Mutating a minibinder against a NifU C-terminal domain protein

The target was a NifU C-terminal domain-containing protein from the Bacteroidota/Chlorobiota group, part of a family associated with iron-sulfur cluster assembly. The site was a largely helical surface, with a hydrophobic middle bordered by polar and charged side chains.

Target sequence: MSENVSMTAAKDPGLRVQVEAALDTLRPYLEADGGSVRLVEITEEMVVELELLGACETCPMSSMTLRAGIEQAVKRSVPQINRVEAVNV

Starting minibinder, 94 residues: SPDDEFLRTTLRTFKSAIDKGMPRSVFGVLLHTLRDFVPQVLAEERFRRRNMALVDEIEEVAEAFLRGEMSKREARARVRAIMEEIRRVVEEAQ

Backbone model:
Amino acid sequence: MSENVSMTAAKDPGLRVQVEAALDTLRPYLEADGGSVRLVEITEEMVVELELLGACETCPMSSMTLRAGIEQAVKRSVPQINRVEAVNV
Amino acid sequence: SPDDEFLRTTLRTFKSAIDKGMPRSVFGVLLHTLRDFVPQVLAEERFRRRNMALVDEIEEVAEAFLRGEMSKREARARVRAIMEEIRRVVEEAQ
Repeated sequence: MSENVSMTAAKDPGLRVQVEAALDTLRPYLEADGGSVRLVEITEEMVVELELLGACETCPMSSMTLRAGIEQAVKRSVPQINRVEAVNV
Repeated sequence: SPDDEFLRTTLRTFKSAIDKGMPRSVFGVLLHTLRDFVPQVLAEERFRRRNMALVDEIEEVAEAFLRGEMSKREARARVRAIMEEIRRVVEEAQ
């Protein structure tokens, strides 16, 4: 069934499912180092806001490079996404 | 082009990961992203197979680097060369 068309694209349930699926493909790599990622929100500007958890959280320089890598993966899978940001680093 | 931009950004991110000595997970995410890219842009099996072998080579460089068996300079140079070859295969296929 089609999503509620009165909602913004950021509130589209199908969009969150697609982004979560993209993140799922990355989780094995993150978890191998003791890290993880949580989807917080997709904004009206089509920005995916993530929390980087565990080992991924504790080094700001590592998180900047990781964020860029995650962004590339998400944008490739879900072209509507403009950016990925880590809100907790 | 969007494909060329993707490859350029990915190379920049690989070089940053090497320069900063990032953990295996960062290289894993980047390698996964490259492996996902190849079938999206290459229709013919021979080109897909060639580029997937090149991604496997990048993985070997990353592993050697992570084990301390390769310097940052050598790792950067090898990743750059392999990424350039990936770009040439994509251009050849089009």

The binder used two helices and their connecting loop. Helix 1 ran past target R76, Q72, T65 and M61, while helix 2 stretched from target D33 across L30, L26, L66 and G69 to R76. All structures and binding changes here came from a model's prediction and assessment of each interface, and none was measured. Each mutant was made from, and compared with, the best design so far, called the template.

R24→V, at the start of helix 2, lowered predicted affinity. The arginine had been linked to target D33 by a backbone hydrogen bond, whereas the valine mutant could not be placed reliably on the target. That left no new contacts to explain the result, and the starting design remained the template.

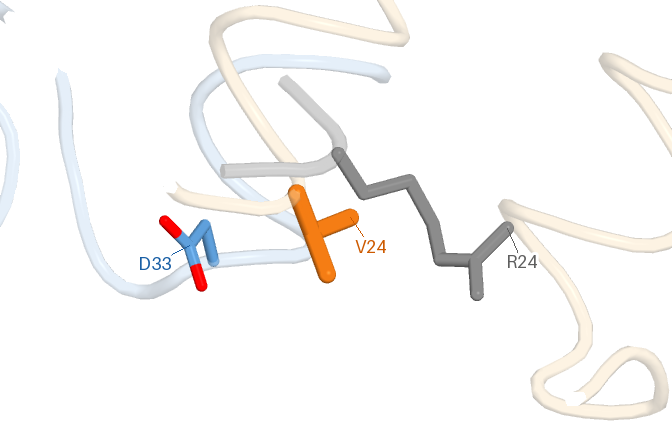
Binder R24→V beside target D33, with the old side chain in gray, the new one in orange and the target in blue. The close-ups each come from a single predicted structure, whose polar contacts are dashed; only those that persist from model to model count as bonds in the text.

T13→L, in helix 1, greatly improved predicted binding. Threonine had only grazed target T65, A68 and G69, while leucine settled against T65 and A68. Small residues on a target helix leave room for a neighbor's side chain, and the longer, nonpolar leucine probably filled that space. Although binder V29 lost touch with target L26, this mutant became the template.

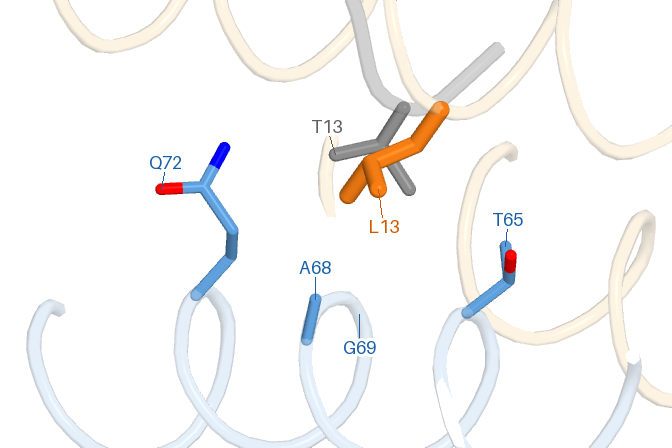
Binder T13→L with target T65, A68, G69 and Q72.

The combination of F6→V in helix 1, M22→L in the loop and V41→I in helix 2 was disfavored by the calculation. Phenylalanine had rested against target Q72 and R76, but valine scarcely reached Q72. Leucine kept the methionine's contacts with target S62 and T65 and added M61, while position 41 stayed peripheral. Lost bulk at position 6 was a plausible cause, though it was not tested alone.

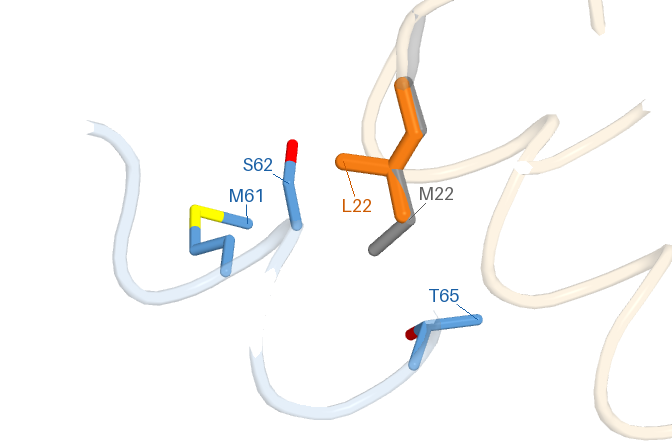
Binder M22→L with target M61, S62 and T65.

With T9→F, L13→V and K20→R, all in helix 1, predicted affinity was much lower. Phenylalanine met target Q72 as threonine had, but valine largely withdrew from target T65 and A68, and arginine only brushed target M61, where lysine had rested. Valine is about the size of threonine, so it may have undone the gain at position 13, with the other mutations possibly contributing.

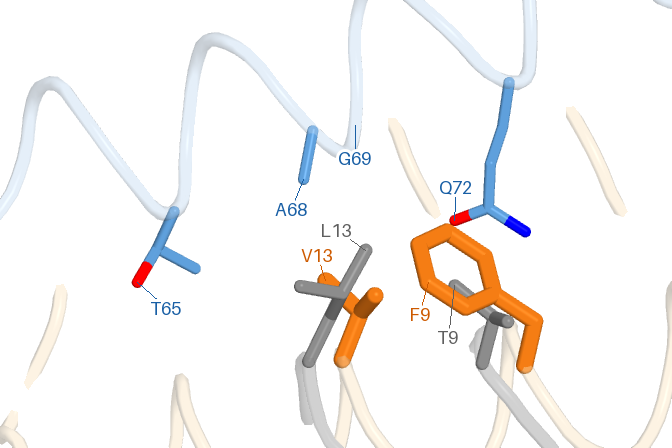
Binder L13→V and T9→F with target T65, A68, G69 and Q72.

The calculation favored T10→M in helix 1. Threonine's hydrogen bond to target Q72 gave way to methionine lying against the same residue. Binder Q40 also came to rest on target R76, while binder F6 lost a backbone hydrogen bond with Q72. Glutamine has a carbon stem as well as a polar tip, and covering it may have been worth more than those bonds. M10 joined L13 in the template.

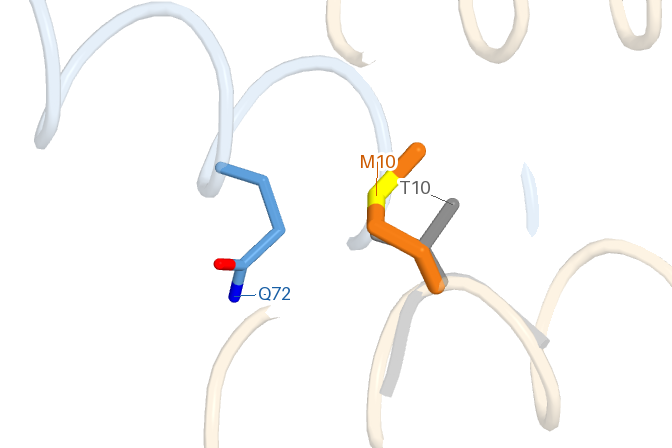
Binder T10→M beside target Q72.

F37→D, in helix 2, reduced predicted binding. Aspartate stayed against target R76, where the ring had been, and formed a salt bridge with it, but binder Q40 lost both its hydrogen bond and its packing with that arginine. An ion pair must compete with water, and this one apparently did not make up for the aromatic surface and the help from Q40.

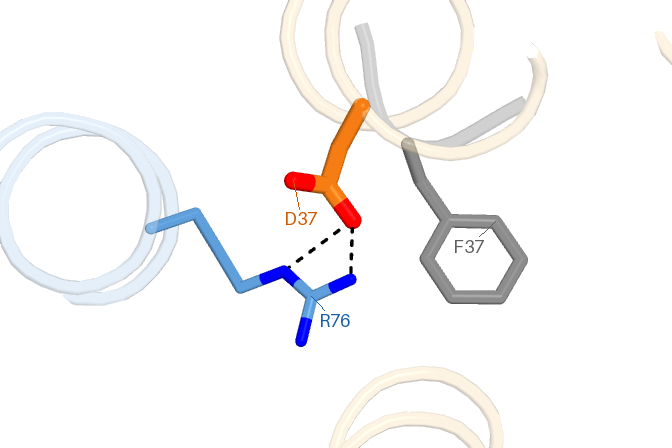
Binder F37→D beside target R76.

F37→R, at the same position, was strongly disfavored by the calculation. The new arginine still lay against target R76, but binder F6 no longer did. Setting one positive charge beside another probably disturbed a target side chain that had been held among phenylalanine rings. The template kept F37.

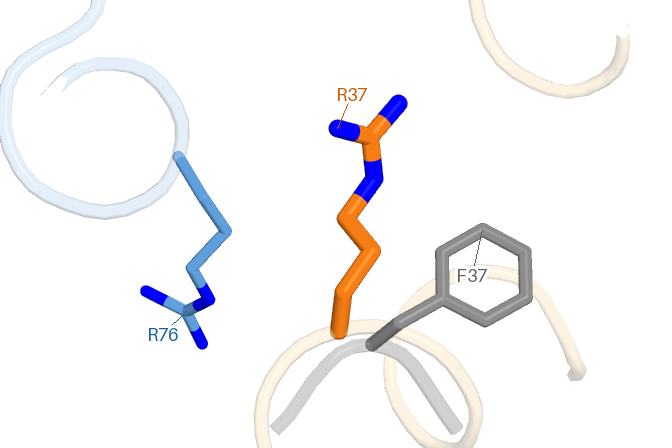
Binder F37→R beside target R76.

Combining L13→Y in helix 1 with H32→N and Q40→Y in helix 2 lowered predicted affinity sharply. In the template, leucine had met target T65 and A68, histidine had hydrogen-bonded to target T25 while leaning on L26 and Y29, and glutamine had bonded to target R76. The mutant had no dependable bound arrangement, so the loss could not be divided among these regions.

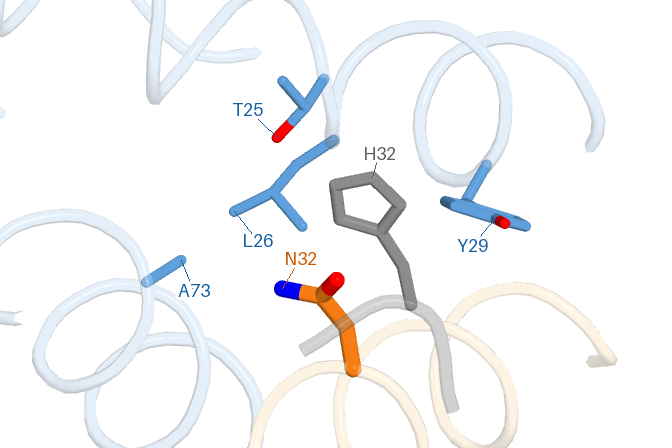
Binder H32→N with target T25, L26, Y29 and A73.

T9→I and K20→G in helix 1, together with R24→P in helix 2, left predicted binding essentially unchanged. Isoleucine kept the contact with target Q72, glycine gave up target M61, and proline skimmed target D33 much as arginine did in this template. Helix 2 gained contacts with target L30, T65 and I70 as binder M22 left S62 and T65. The gains and losses may have canceled, and none of these mutations was kept.

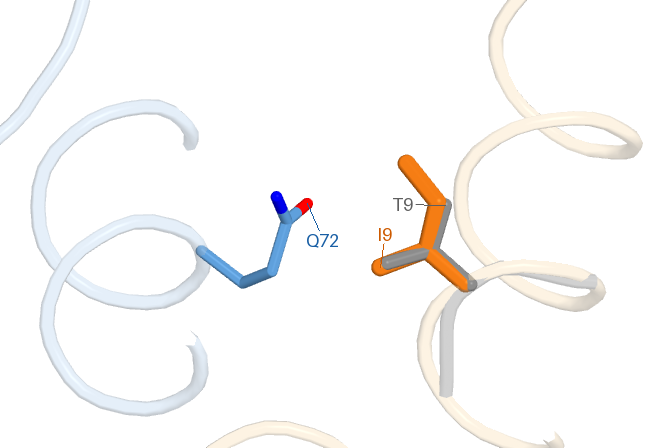
Binder T9→I beside target Q72.

For T33→W, in the middle of helix 2, predicted binding was greatly reduced. Threonine had sat against target Q72 and A73, whereas tryptophan spread over target L26, G69, I70 and A73. Meanwhile binder M10 lost target Q72, binder S16 lost its hydrogen bond to target T65, and binder V29 lost target G69. The large ring seemed to win its contacts by displacing others.

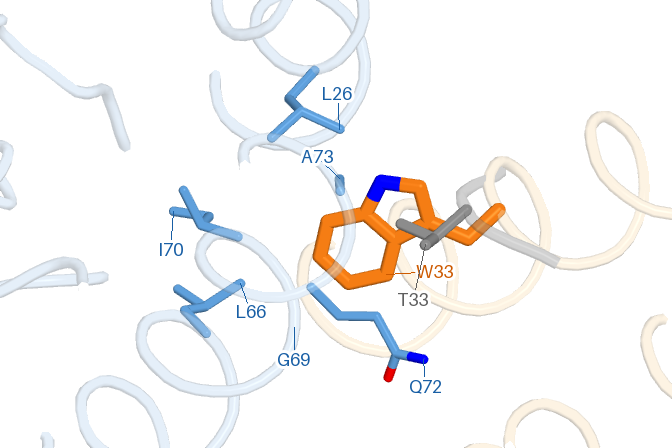
Binder T33→W with target L26, L66, G69, I70, Q72 and A73.

T33→Q gave a much lower predicted affinity too. Glutamine stayed against target A73 and hydrogen-bonded to its backbone, but neither it nor binder M10 now rested on target Q72, and binder Q40 lost its packing with target R76. Taken with the tryptophan result, this suggested that the space suited a compact side chain, and threonine stayed.

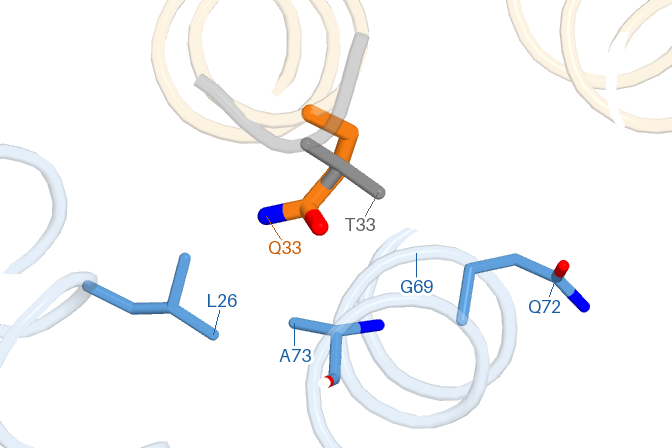
Binder T33→Q with target L26, G69, Q72 and A73.

V29→N, a turn earlier in helix 2, was heavily disfavored by the calculation. Valine had nestled among target L30, L66 and G69, and the mutant could not be docked with any certainty. Asparagine is similar in size, so the likely difficulty was burying a polar amide on a hydrophobic surface with few hydrogen-bonding partners.

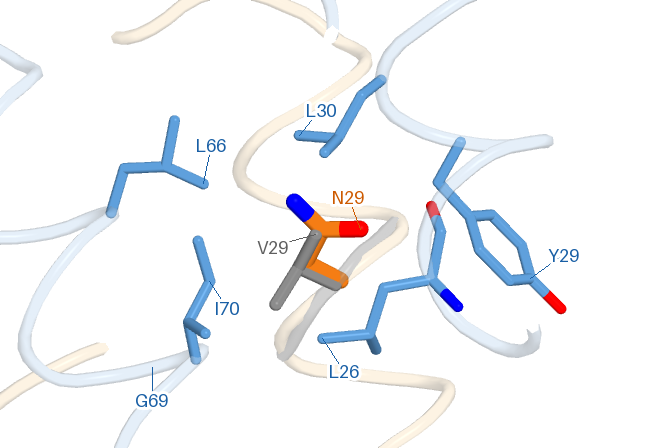
Binder V29→N, laid onto the earlier design's pose, with target L26, Y29, L30, L66, G69 and I70.

The loop mutation P23→K made no appreciable difference to predicted binding. Proline had been at the fringe of target D33 and S62. Lysine reached D33 and lay against it, but formed no salt bridge despite the opposite charges. Proximity alone apparently added little, and the template retained proline.

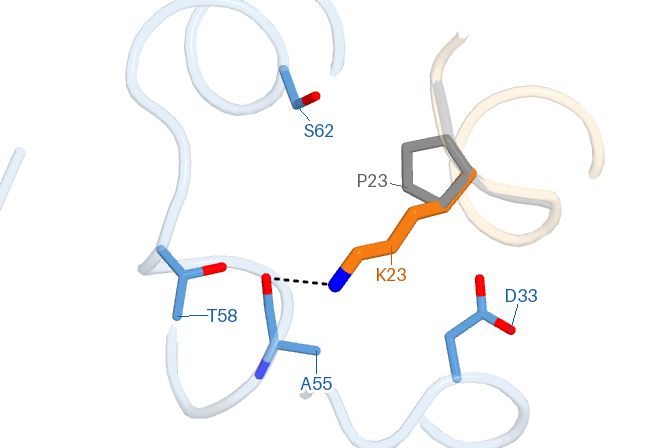
Binder P23→K with target D33, A55, T58 and S62.

A mutant carrying L13→V in helix 1, M22→R in the loop and F37→L in helix 2 had far lower predicted affinity. The original residues had met target T65 and A68, S62 and T65, and R76, respectively, but the new complex was too uncertain to interpret. Valine at position 13 had now appeared in two large losses, although never without other mutations.

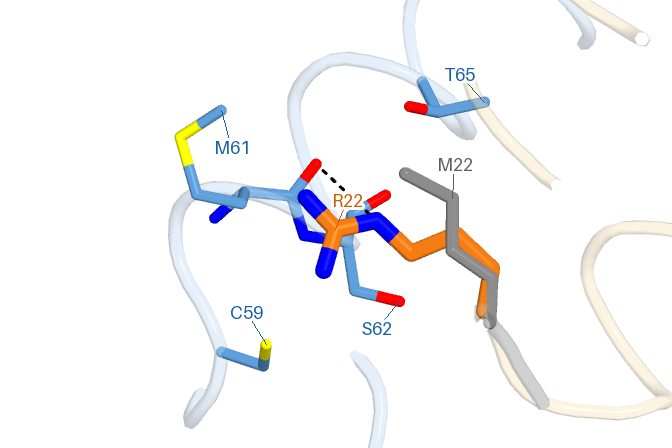
Binder M22→R with target C59, M61, S62 and T65.

F6→W, in helix 1, was disfavored by the calculation. Tryptophan preserved the contacts with target Q72 and R76 and added a hydrogen bond to Q72, while binder Q40 lost its packing against R76. The larger ring may have altered the fit around that arginine, but the contacts did not clearly explain the result.

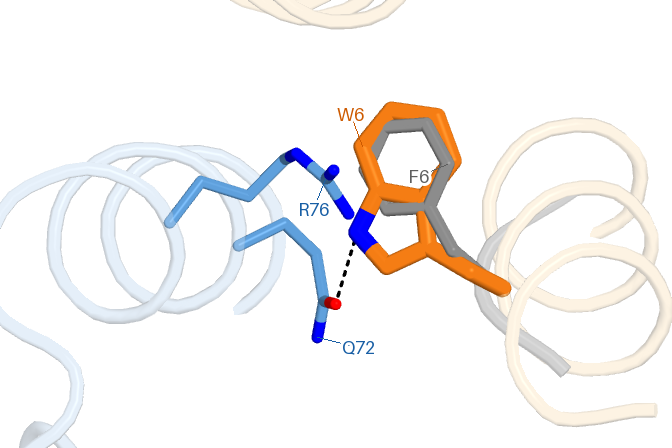
Binder F6→W with target Q72 and R76.

After V26→L, early in helix 2, predicted binding was reduced. Leucine kept valine's contact with target L66 and extended to T65, which also gained a hydrogen bond from binder K20. However, binder L13 lost target T65, and binder V29 exchanged target L66 for target L26. The extra carbon probably crowded surface that its neighbors already covered, and valine was retained.

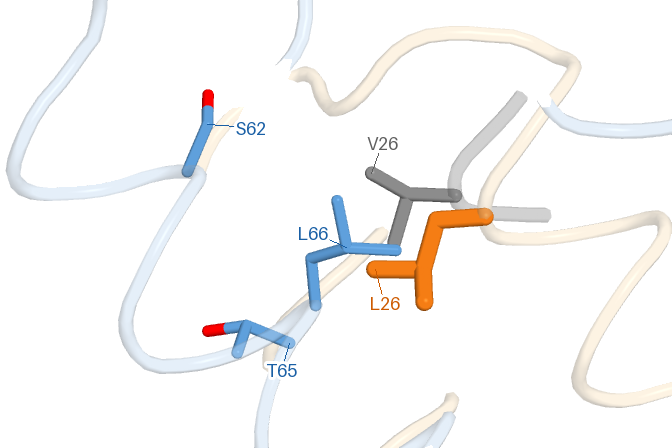
Binder V26→L with target S62, T65 and L66.

F37→E, in helix 2, lowered predicted affinity. Like aspartate, glutamate replaced the ring against target R76 and made a salt bridge, and again binder Q40 lost its hydrogen bond and packing there. The longer acid repeated the pattern of the shorter one, which argued against insufficient reach as the problem.

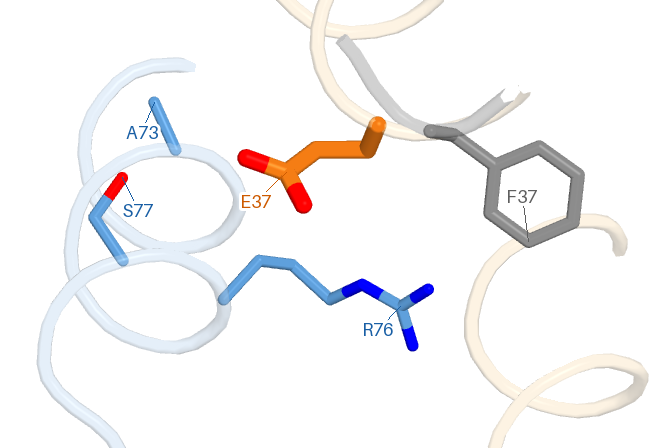
Binder F37→E with target A73, R76 and S77.

K20→H at the end of helix 1, with M22→A and P23→R in the loop, raised predicted affinity. Histidine kept the contact with target M61, and alanine surrendered most of methionine's hold on target S62 and T65. Where proline had hardly reached target D33, arginine lay along it, made a salt bridge and hydrogen-bonded to its backbone. Helix 2 gained contacts with target L26, L30 and T65, although binder F6 left target Q72 and binder L13 left T65. The arginine was an attractive explanation, but the smaller alanine might also have let helix 2 settle differently. All three mutations entered the template, with their shares unresolved.

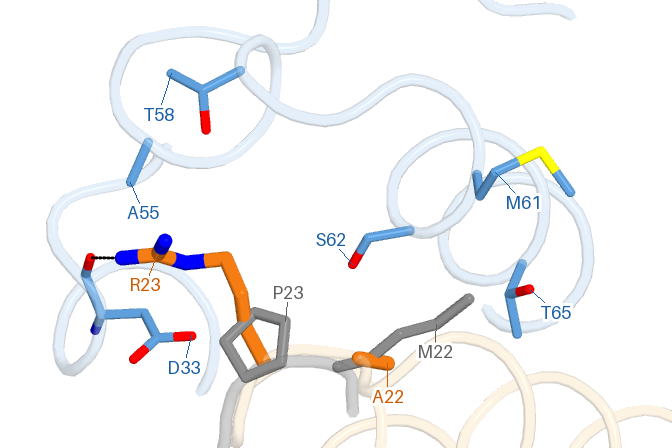
Binder P23→R and M22→A with target D33, A55, T58, M61, S62 and T65.

F6→M in helix 1, with S25→A and H32→F in helix 2, reduced predicted binding. Methionine kept target R76 and reached Q72. Alanine and phenylalanine preserved their predecessors' packing but lost the side-chain hydrogen bonds to target D33 and T25, respectively. Elsewhere, binder D36 gained a salt bridge with target R76 and binder T33 left target A73. The missing hydrogen bonds may have mattered most, though no mutation was isolated.

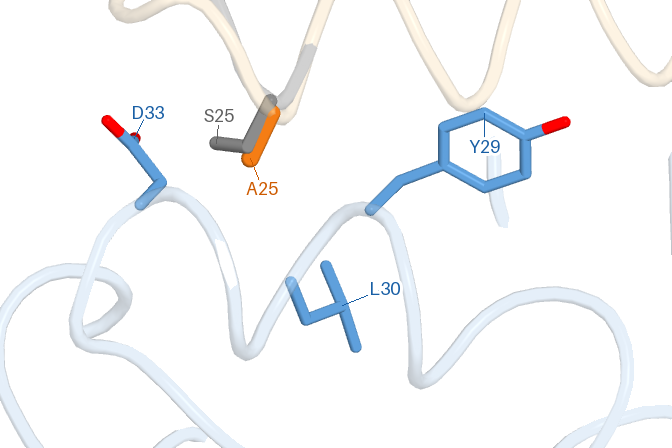
Binder S25→A with target Y29, L30 and D33.

The best design of the series therefore carried T10→M, T13→L, K20→H, M22→A and P23→R. Its predicted affinity was much higher than that of the start, and its interface was modelled with confidence.

Final sequence: SPDDEFLRTMLRLFKSAIDHGARRSVFGVLLHTLRDFVPQVLAEERFRRRNMALVDEIEEVAEAFLRGEMSKREARARVRAIMEEIRRVVEEAQ

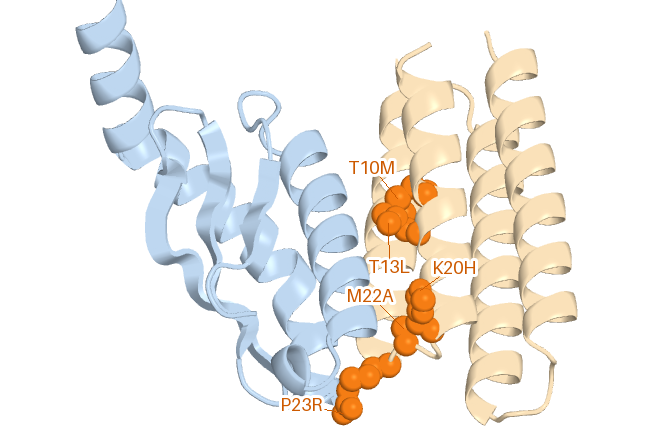
The whole final complex, with the target in pale blue, the binder in pale orange and side chains that differ from the start as orange spheres.

Against this target, the predictions favored nonpolar side chains sized to the available space. On binder helix 1, that meant leucine at 13 against target A68 and methionine at 10 against target Q72, each supported by a single mutation. On helix 2, they favored compact residues: valines at 26 and 29 over the patch around target L66, and threonine at 33 by target Q72 and A73. Extra length at binder 26 or 33, or a polar amide at 29, was disfavored.

Around target R76, the predictions preferred phenylalanine at binder 6 and 37, accompanied by a hydrogen bond from Q40. Tryptophan at 6 and either charge at 37 fared worse, even when they added a polar bond. Evidence for the other edges came mostly from combined mutations, and pointed to binder R23 and S25 facing target D33 and binder H32 facing target T25. Above all, the predictions argued for judging a new contact together with whatever its neighbors had to give up.